User: The target is the nitrogen regulatory protein P-II from Pseudomonadota: MKEIKAYVHASRIADVIAGLKGSTVWGDPNHDEHNLAVYVVKGSLVPLDDAERHYSLELGEEIINEYKVELHCHDEDVPALVDVIRRTARTGSAVAGWIYVMDIASAEPIR

The starting design is a 73-residue minibinder: SEEENEREDQEIFNAVMVPALAAIERLRAEAKAAEAAGKSMSLRTLYQKILSVYIEADEKVDRKIAENRRLKQ

Folding the sequences together gives this model.
């Protein structure tokens, strides 16, 4: 089993989520098989424009408000889901974000 | 140059993506209107249509970028 993490621009997150849920490997969107989680994070992706650029007094540096997406999936589904994220997160910039794929040693539902 | 290529790639991306994003916004508006009228499209169907538009547009971007590179060689 793998965890997929992705850091993407705020302008793309809605379509990234829709793309993931529209993938044939996602399964029933009403079933909790992936534990899709979405976080607003203060990150260092290159701003798309000046409106996205913020100075954080708390962090003492320029940041953007970007999104982190986390999900788990079967090993065989990773190529399809990564491809969805790559396609839906594009901004036209040279680097529009990052995708990490990580091994999960064990996972089980809390009952 | 590398900078010139990046600018041209961005122009190609924008030219392809403007119509694609407009089509996606129409899909979302249609789903919202249908929900308000008590006639909802399934969320799976909506997501699949959105993804299909993105896949088609993404492939077109890649083809146009590759073509632009060949014409400059």
């Amino acid at each position: 089993m793998k965890e997929i993490k992705a850091y993407v621009h705020a302008s793309r997150i809605a379509d990234v989520i829709a793309g993931l849920k529209g993938s044939t490997v996602w399964g029933d969107p009403n079933h909790d098989e992936h534990n899709l989680a979405v976080y607003v994070v203060k990150g260092s992706l290159v701003p798309l424009d000046d409106a996205e650029r913020h100075y954080s007094l708390e962090l003492g540096e320029e940041i953007i408000n970007e999104y982190k997406v986390e999900l788990h999936c079967h090993d065989e589904d990773v190529p399809a889901l990564v491809d969805v994220i790559r396609r839906t997160a594009r901004t036209g910039s040279a680097v529009a974000g990052w995708i990490y794929v990580m091994d999960i040693a064990s996972a089980e539902p809390i009952r | 140059s590398e900078e010139e290529n990046e600018r041209e790639d961005q122009e190609i991306f924008n030219a392809v993506m403007v119509p694609a994003l407009a089509a996606i916004e129409r899909l979302r508006a249609e789903a919202k209107a249908a929900e308000a009228a008590g006639k909802s499209m399934s969320l799976r169907t909506l997501y699949q249509k959105i993804l299909s538009v993105y896949i088609e547009a993404d492939e077109k971007v890649d083809r146009k970028i590759a073509e632009n590179r060949r014409l400059k060689q």

How does it sit on the target?

Model: The predictions give this helical binder no reliable placement. All structures and binding outcomes here are computational estimates, and none has been measured.

User: The first step is I50S+E59D+V61Q, in the binder's second helix, with no known contacts to lose. Is binding impaired?

Model: Yes, predicted binding is impaired. The variant has no reliable placement either, so contacts cannot explain why. The starting design remains the parent sequence.

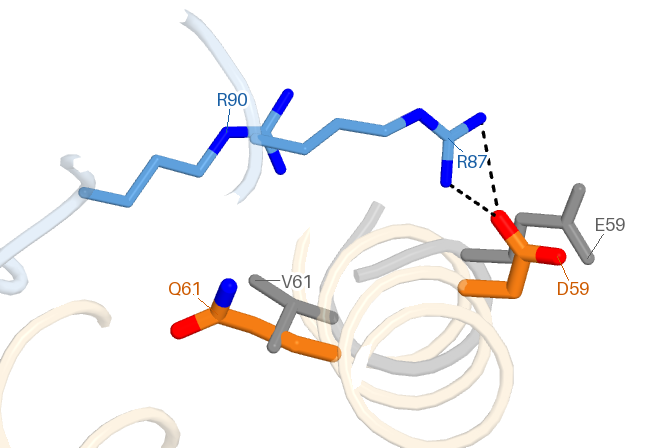
E59D and V61Q near target Arg87 and Arg90, with old side chains gray, new ones orange and target residues blue. The close-ups each come from a single predicted structure, whose polar contacts are dashed; the text goes by what most predictions agree on, which may be fewer bonds.

User: What is the net effect of L21Y, in the still unplaced first helix?

Model: A net gain in predicted binding. The binder now settles into a defined position, with its Tyr21 against target Arg12. An aromatic ring offers arginine a broader face than leucine does, which may help anchor it. L21Y is carried forward.

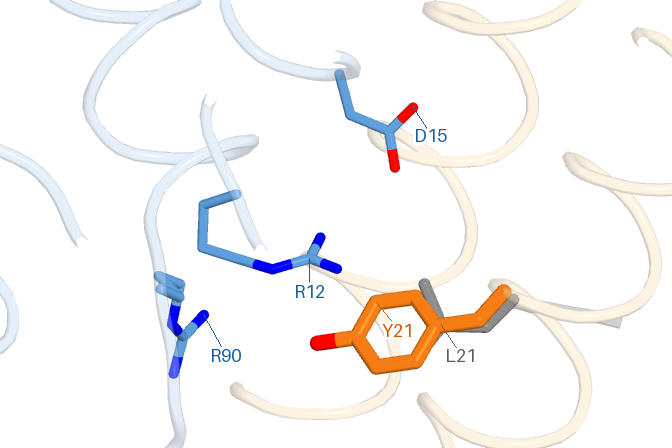
L21Y with target Arg12, Asp15 and Arg90.

User: Binder Arg44, in the second helix, hydrogen-bonds to the backbone of target Gly27. Is R44E an upgrade?

Model: No, a predicted downgrade. Glu44 rests against target Pro29 and loses the bond, probably because a carboxylate cannot donate to a backbone carbonyl. The parent sequence stays.

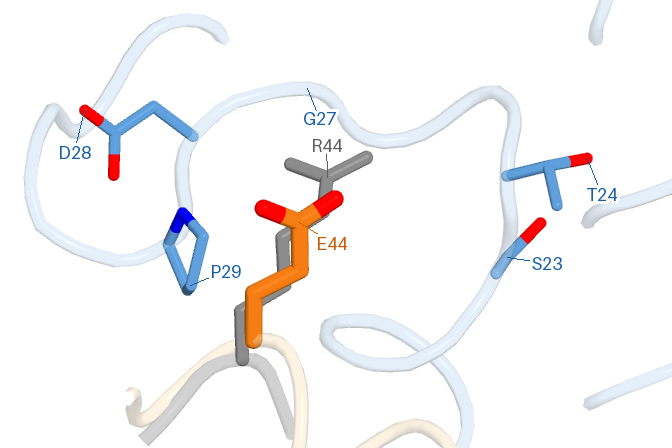
R44E beside target Ser23, Gly27 and Pro29.

User: Binder Phe13, in the first helix, lies against the target's Arg90, Thr91 and Gly92 loop. Binder Asp58 forms salt bridges with target Arg87 and Arg90. Estimate whether F13Y+D58Y improves, impairs or maintains binding.

Model: It likely impairs it greatly, and the binder has no dependable position. Tyrosine may be too bulky where Asp58 met the arginines, but either substitution could contribute. Neither is kept.

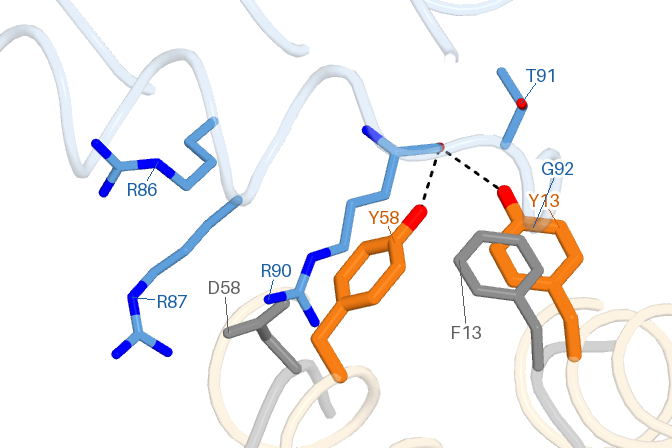
F13Y and D58Y with target Arg87, Arg90, Thr91 and Gly92.

User: Binder Ile24 grazes target Asp15, and Arg44 still bonds to target Gly27. Does I24V+R44K impair binding?

Model: Not at all; predicted binding is greatly enhanced. Val24 also just grazes Asp15, Lys44 bonds to the backbone of target Lys21 and Ser23, and binder Glu59 gains a salt bridge with target Arg87. The binder may seat better overall, though this step cannot assign credit. Both substitutions join the parent sequence.

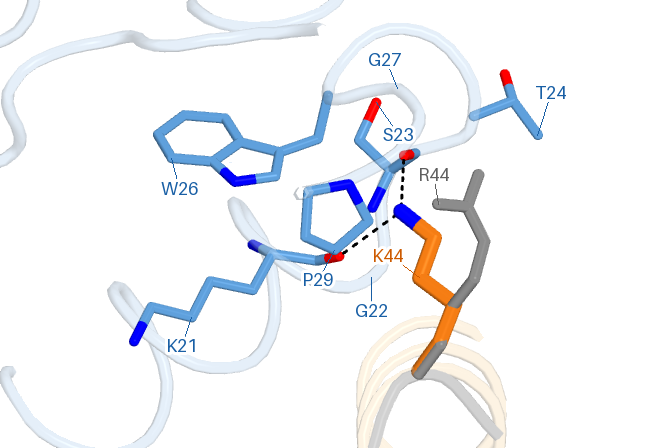
R44K with target Lys21, Ser23 and Gly27.

User: Binder Tyr21 lies on target Arg12, Asp58 pairs with target Arg87 and Arg90, and binder Asp62 pairs with Arg90. What is the net effect of Y21L+D58M+D62E?

Model: A large predicted loss, with no settled placement. Removing the helpful ring while altering both arginine partners may disturb too many anchors at once. The parent sequence stands.

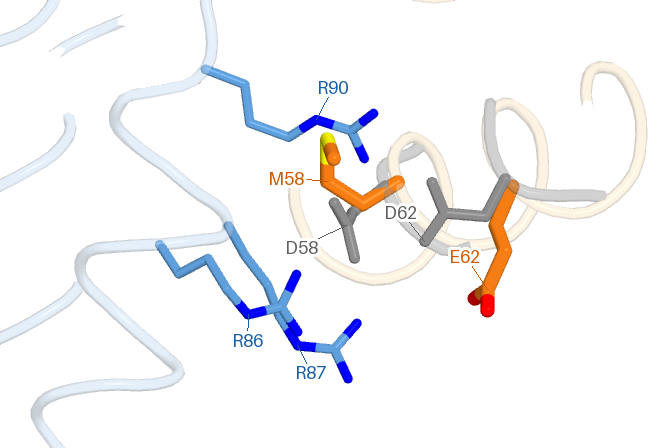
D58M and D62E overlaid on the parent's pose, near target Arg87 and Arg90.

User: Binder Arg28 bonds to target Ala14's backbone and forms a salt bridge with target Asp15. Binder Glu59 pairs with target Arg87, and binder Val61 touches target Arg90. Is R28H+E59W+V61E an upgrade?

Model: No, a steep predicted downgrade, so it is dropped. His28 only hydrogen-bonds to Asp15, and Trp59 hardly reaches Arg87. Glu61 pairs with Arg90 and binder Tyr21 bonds to its backbone, but binder Asp62 loses its bridge and binder Gln10 its bond to target Thr91. The new links apparently cannot repay the lost ones.

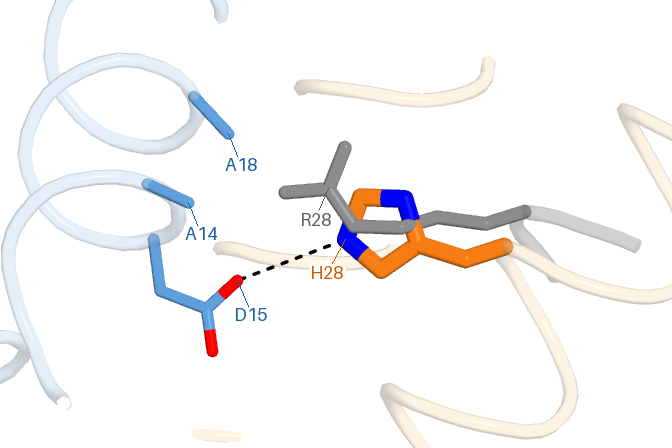
R28H with target Ala14, Asp15 and Ala18.

User: Estimate what E59D alone does, shortening the binder acid that pairs with target Arg87.

Model: It likely maintains binding. Asp59 forms the same salt bridge, suggesting that either length serves. The parent sequence keeps Glu59.

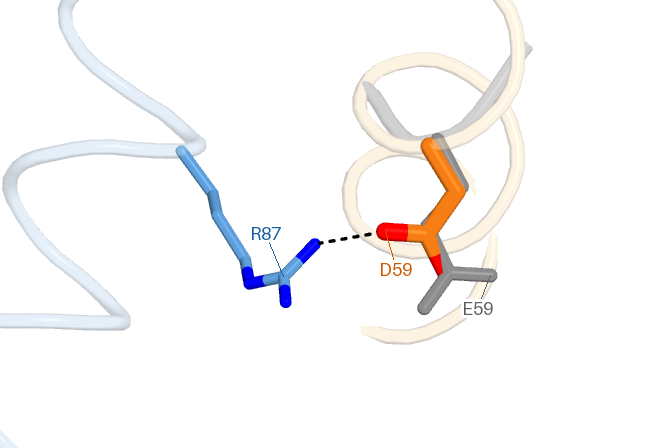
E59D facing target Arg87.

User: Binder Met41, in a loop, has no steady target contact. Asp58 pairs with target Arg87 and Arg90, and Glu59 with Arg87. Is binding impaired by M41V+D58S+E59D?

Model: No, it is predicted to improve. Val41 makes no lasting contact, and Asp59 keeps its bridge. Ser58 sits against Arg87 and hydrogen-bonds to Arg90 through both backbone and side chain. A small polar residue may fit more closely here, although no variant isolates it. All three are carried forward.

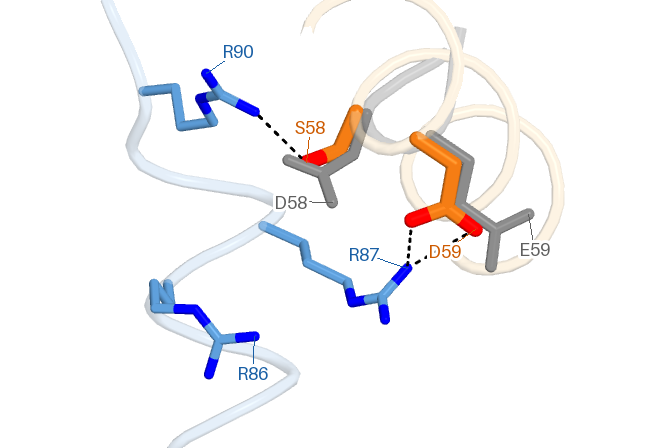
D58S and E59D with target Arg87 and Arg90.

User: Binder Phe13 covers the target's Arg90 loop, Arg28 holds target Ala14 and Asp15, and Val61 touches Arg90. What is the net effect of F13W+R28F+V61F?

Model: A large net loss in predicted binding, so the parent sequence stays. Trp13 and Phe61 keep the old contacts, but Phe28 only brushes target Asp15 and Ala18. Binder Tyr21 gains a bond to Arg90's backbone, while binder Gln10 leaves the loop and Ser58 loses its backbone bond. Lost charge pairing and crowding are both plausible causes.

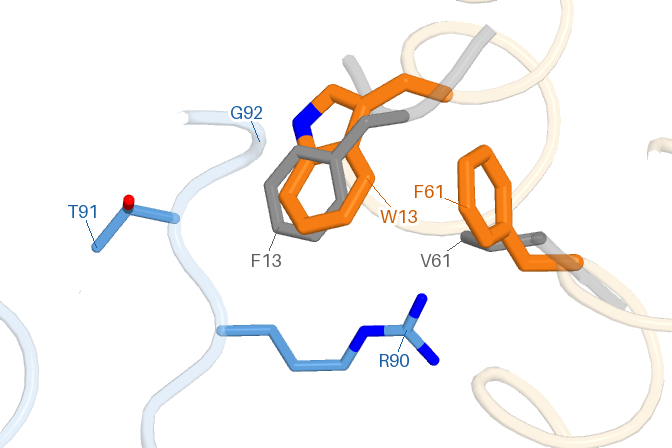
F13W and V61F with target Arg90, Thr91 and Gly92.

User: Binder Tyr54 bonds to target Asp15 and lies against target Thr88, while Ser58 and Asp62 hold target Arg90. Is Y54L+S58P+D62E an upgrade?

Model: No, a severe predicted downgrade with no reliable placement, and it is discarded. Leucine lacks the hydroxyl, and proline may distort the second helix, but their effects cannot be separated from that of Glu62.

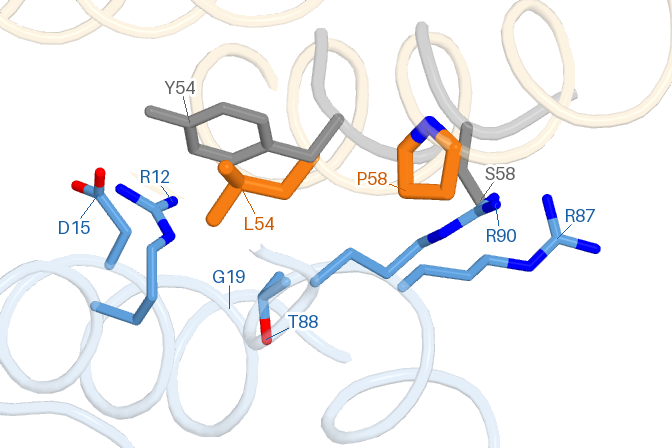
Y54L and S58P overlaid on the parent's pose, with target Asp15, Arg87, Thr88 and Arg90.

User: Estimate the effect of F13N, replacing the binder ring that lies along target Arg90, Thr91 and Gly92.

Model: It likely impairs binding. Asn13 hydrogen-bonds to Arg90 and the Thr91 backbone and still touches Gly92, but binder Gln10 loses its own bond to Thr91. Broad nonpolar contact seems worth more here than new hydrogen bonds. Phe13 stays.

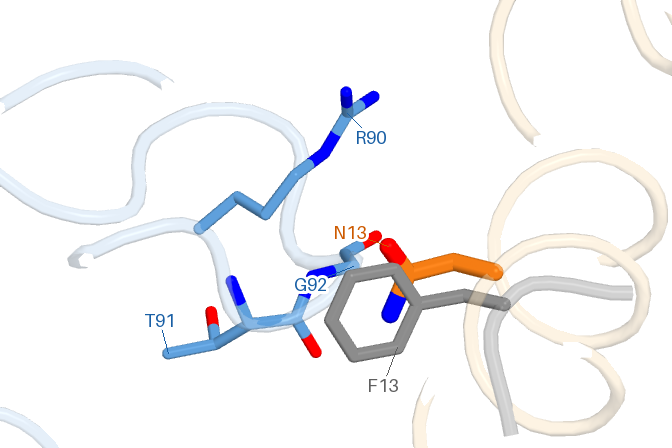
F13N with target Arg90, Thr91 and Gly92.

User: In the second helix, binder Tyr47 rests on target Ala18 and Lys21, Gln48 on target Gly22, and Leu51 on target Gly19, Ser23 and Val84. Does Y47N+Q48N+L51F impair binding?

Model: Yes, heavily in the predictions. Asn47 keeps the same neighbors, Asn48 bonds to Gly22's backbone, and Phe51 also reaches Gly22, but binder Lys44 loses its bond to Ser23. Small target residues let the helices approach closely, so these size changes may spoil the fit. None is kept.

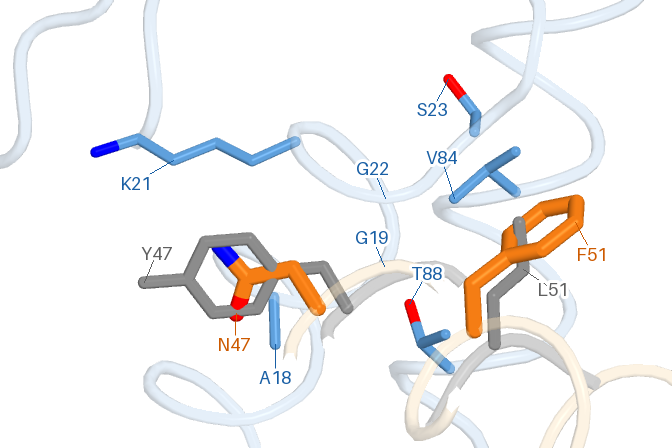
Y47N and L51F with target Ala18, Gly19, Lys21, Gly22, Ser23 and Val84.

User: Binder Val24 grazes target Asp15, while binder Ala33 and Lys39 have no steady target contacts. What is the net effect of V24I+A33S+K39S?

Model: A net loss in predicted binding. Ile24 still grazes Asp15 and neither serine engages the target, so the contacts offer no explanation. The parent sequence is unchanged.

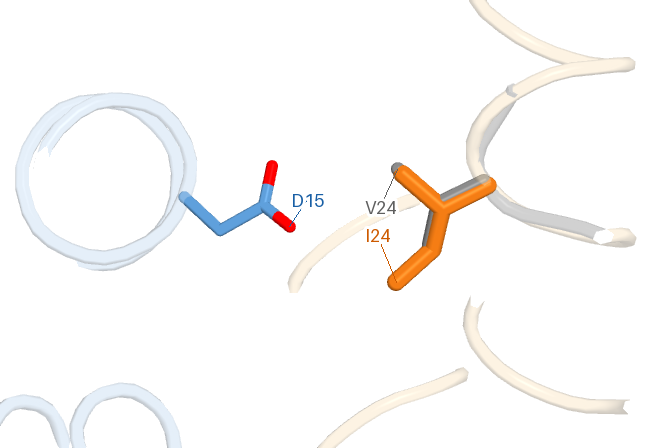
V24I beside target Asp15.

User: Binder Tyr47 covers target Ala18 and Lys21, and Asp62 pairs with target Arg90. Is Y47K+D62Q an upgrade?

Model: No, a major predicted downgrade, leaving the binder's position uncertain. Lys47 would put positive charge near target Lys21, and Gln62 cannot form a salt bridge. Either could matter, and neither is kept.

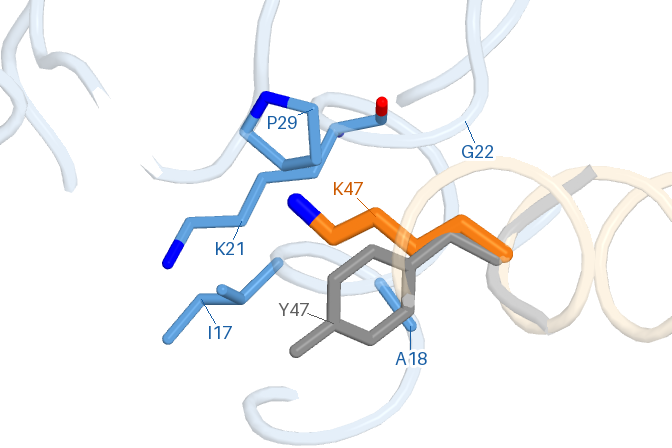
Y47K overlaid on the parent's pose, near target Ala18 and Lys21.

User: Binder Lys44 now bonds to the backbone of target Lys21, Ser23 and Gly27 and touches target Pro29. Asp59 pairs with target Arg87. Estimate the effect of K44V+D59W.

Model: It likely impairs binding badly, and no dependable placement emerges. Valine's side chain cannot donate hydrogen bonds and tryptophan has no charge, so two separate anchors probably fail together. The parent sequence stays.

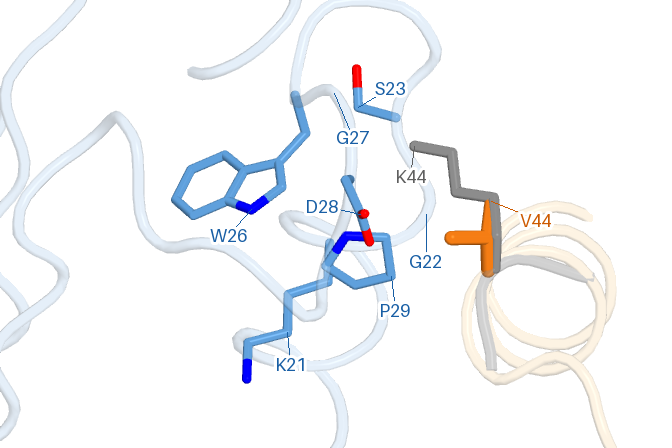
K44V overlaid on the parent's pose, with target Lys21, Ser23, Gly27 and Pro29.

User: Is binding impaired by F13Y alone, adding a hydroxyl to the binder ring on target Arg90, Thr91 and Gly92?

Model: Yes, the prediction is weaker binding. Tyr13 keeps those contacts and adds a bond to Arg90's backbone, so they do not explain the loss. Perhaps the hydroxyl gives up more contact with water than the bond repays. Phe13 remains.

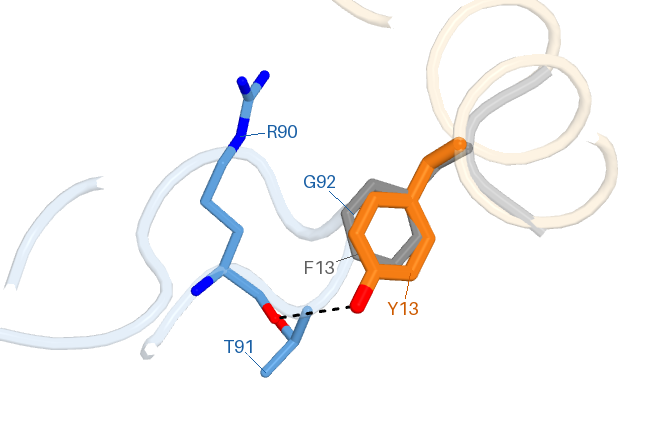
F13Y with target Arg90, Thr91 and Gly92.

User: Binder Asp62 forms a salt bridge with target Arg90. What is the net effect of D62A?

Model: A net loss in predicted binding. Ala62 has no lasting contact, binder Ser58 loses its backbone bond to Arg90, and binder Val61 no longer touches it. The aspartate seems to hold that arginine in place for its neighbors, and it is retained.

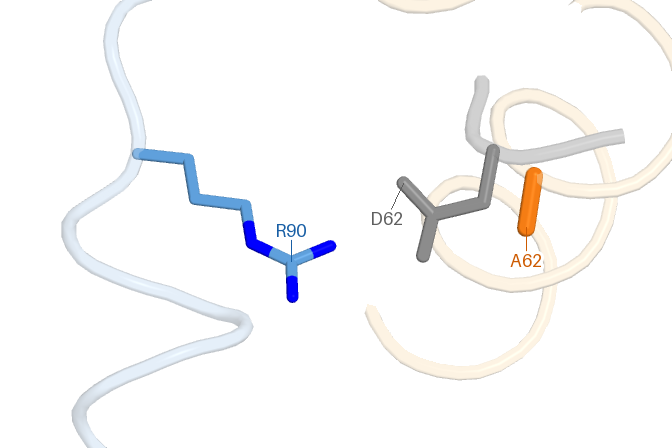
D62A near target Arg90.

User: Binder Lys44 bonds to the backbone of target Lys21, Ser23 and Gly27. Is K44R an upgrade?

Model: No, more of a predicted sidegrade, so Lys44 stays. Arg44 bonds only to Gly27, yet fares about as well, suggesting that either positively charged donor serves. The earlier gain from I24V+R44K may therefore owe something to Val24, which is never tested alone.

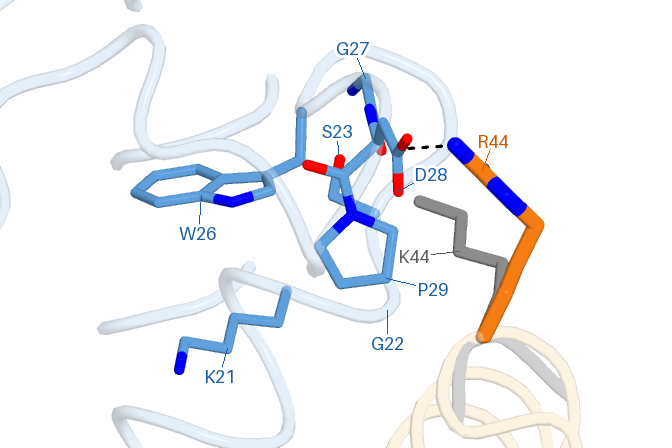
K44R with target Lys21, Ser23, Gly27 and Pro29.

User: Which design is best overall?

Model: The one carrying L21Y+I24V+M41V+R44K+D58S+E59D: SEEENEREDQEIFNAVMVPAYAAVERLRAEAKAAEAAGKSVSLKTLYQKILSVYIEASDKVDRKIAENRRLKQ

It has a confidently modelled interface and is predicted to bind far better than the starting design.

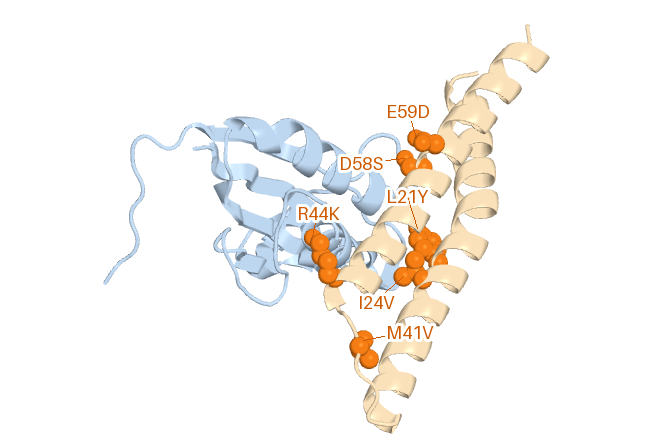
The final complex, with the target pale blue, the binder pale orange and side chains that differ from the start as orange spheres.

User: What does this target want from a binder?

Model: The predictions favor rings and acids around its arginines. Binder Tyr21 lies on target Arg12, and Phe13 covers the target's Arg90 loop, with binder Gln10 bonding to target Thr91. Target Arg87 takes either acid at binder position 59, while Arg90 takes Asp62, supported by binder Ser58 and Val61.

On the target helix running from Arg12 to Gly22, the best design meets Asp15 with binder Arg28 and Tyr54, and covers the small residues with binder Tyr47, Gln48, Ile50 and Leu51. These are never changed singly, so their individual importance is less certain. At binder position 44, lysine or arginine suits the nearby target backbone.

The predictions disfavor an acid at binder position 44, asparagine or tyrosine at 13, and removing the acid at 62. Combinations placing bulky residues or proline at 58, or tryptophan at 59, also fare poorly. An added hydrogen bond is not enough reason to give up a well-fitted ring or an established salt bridge.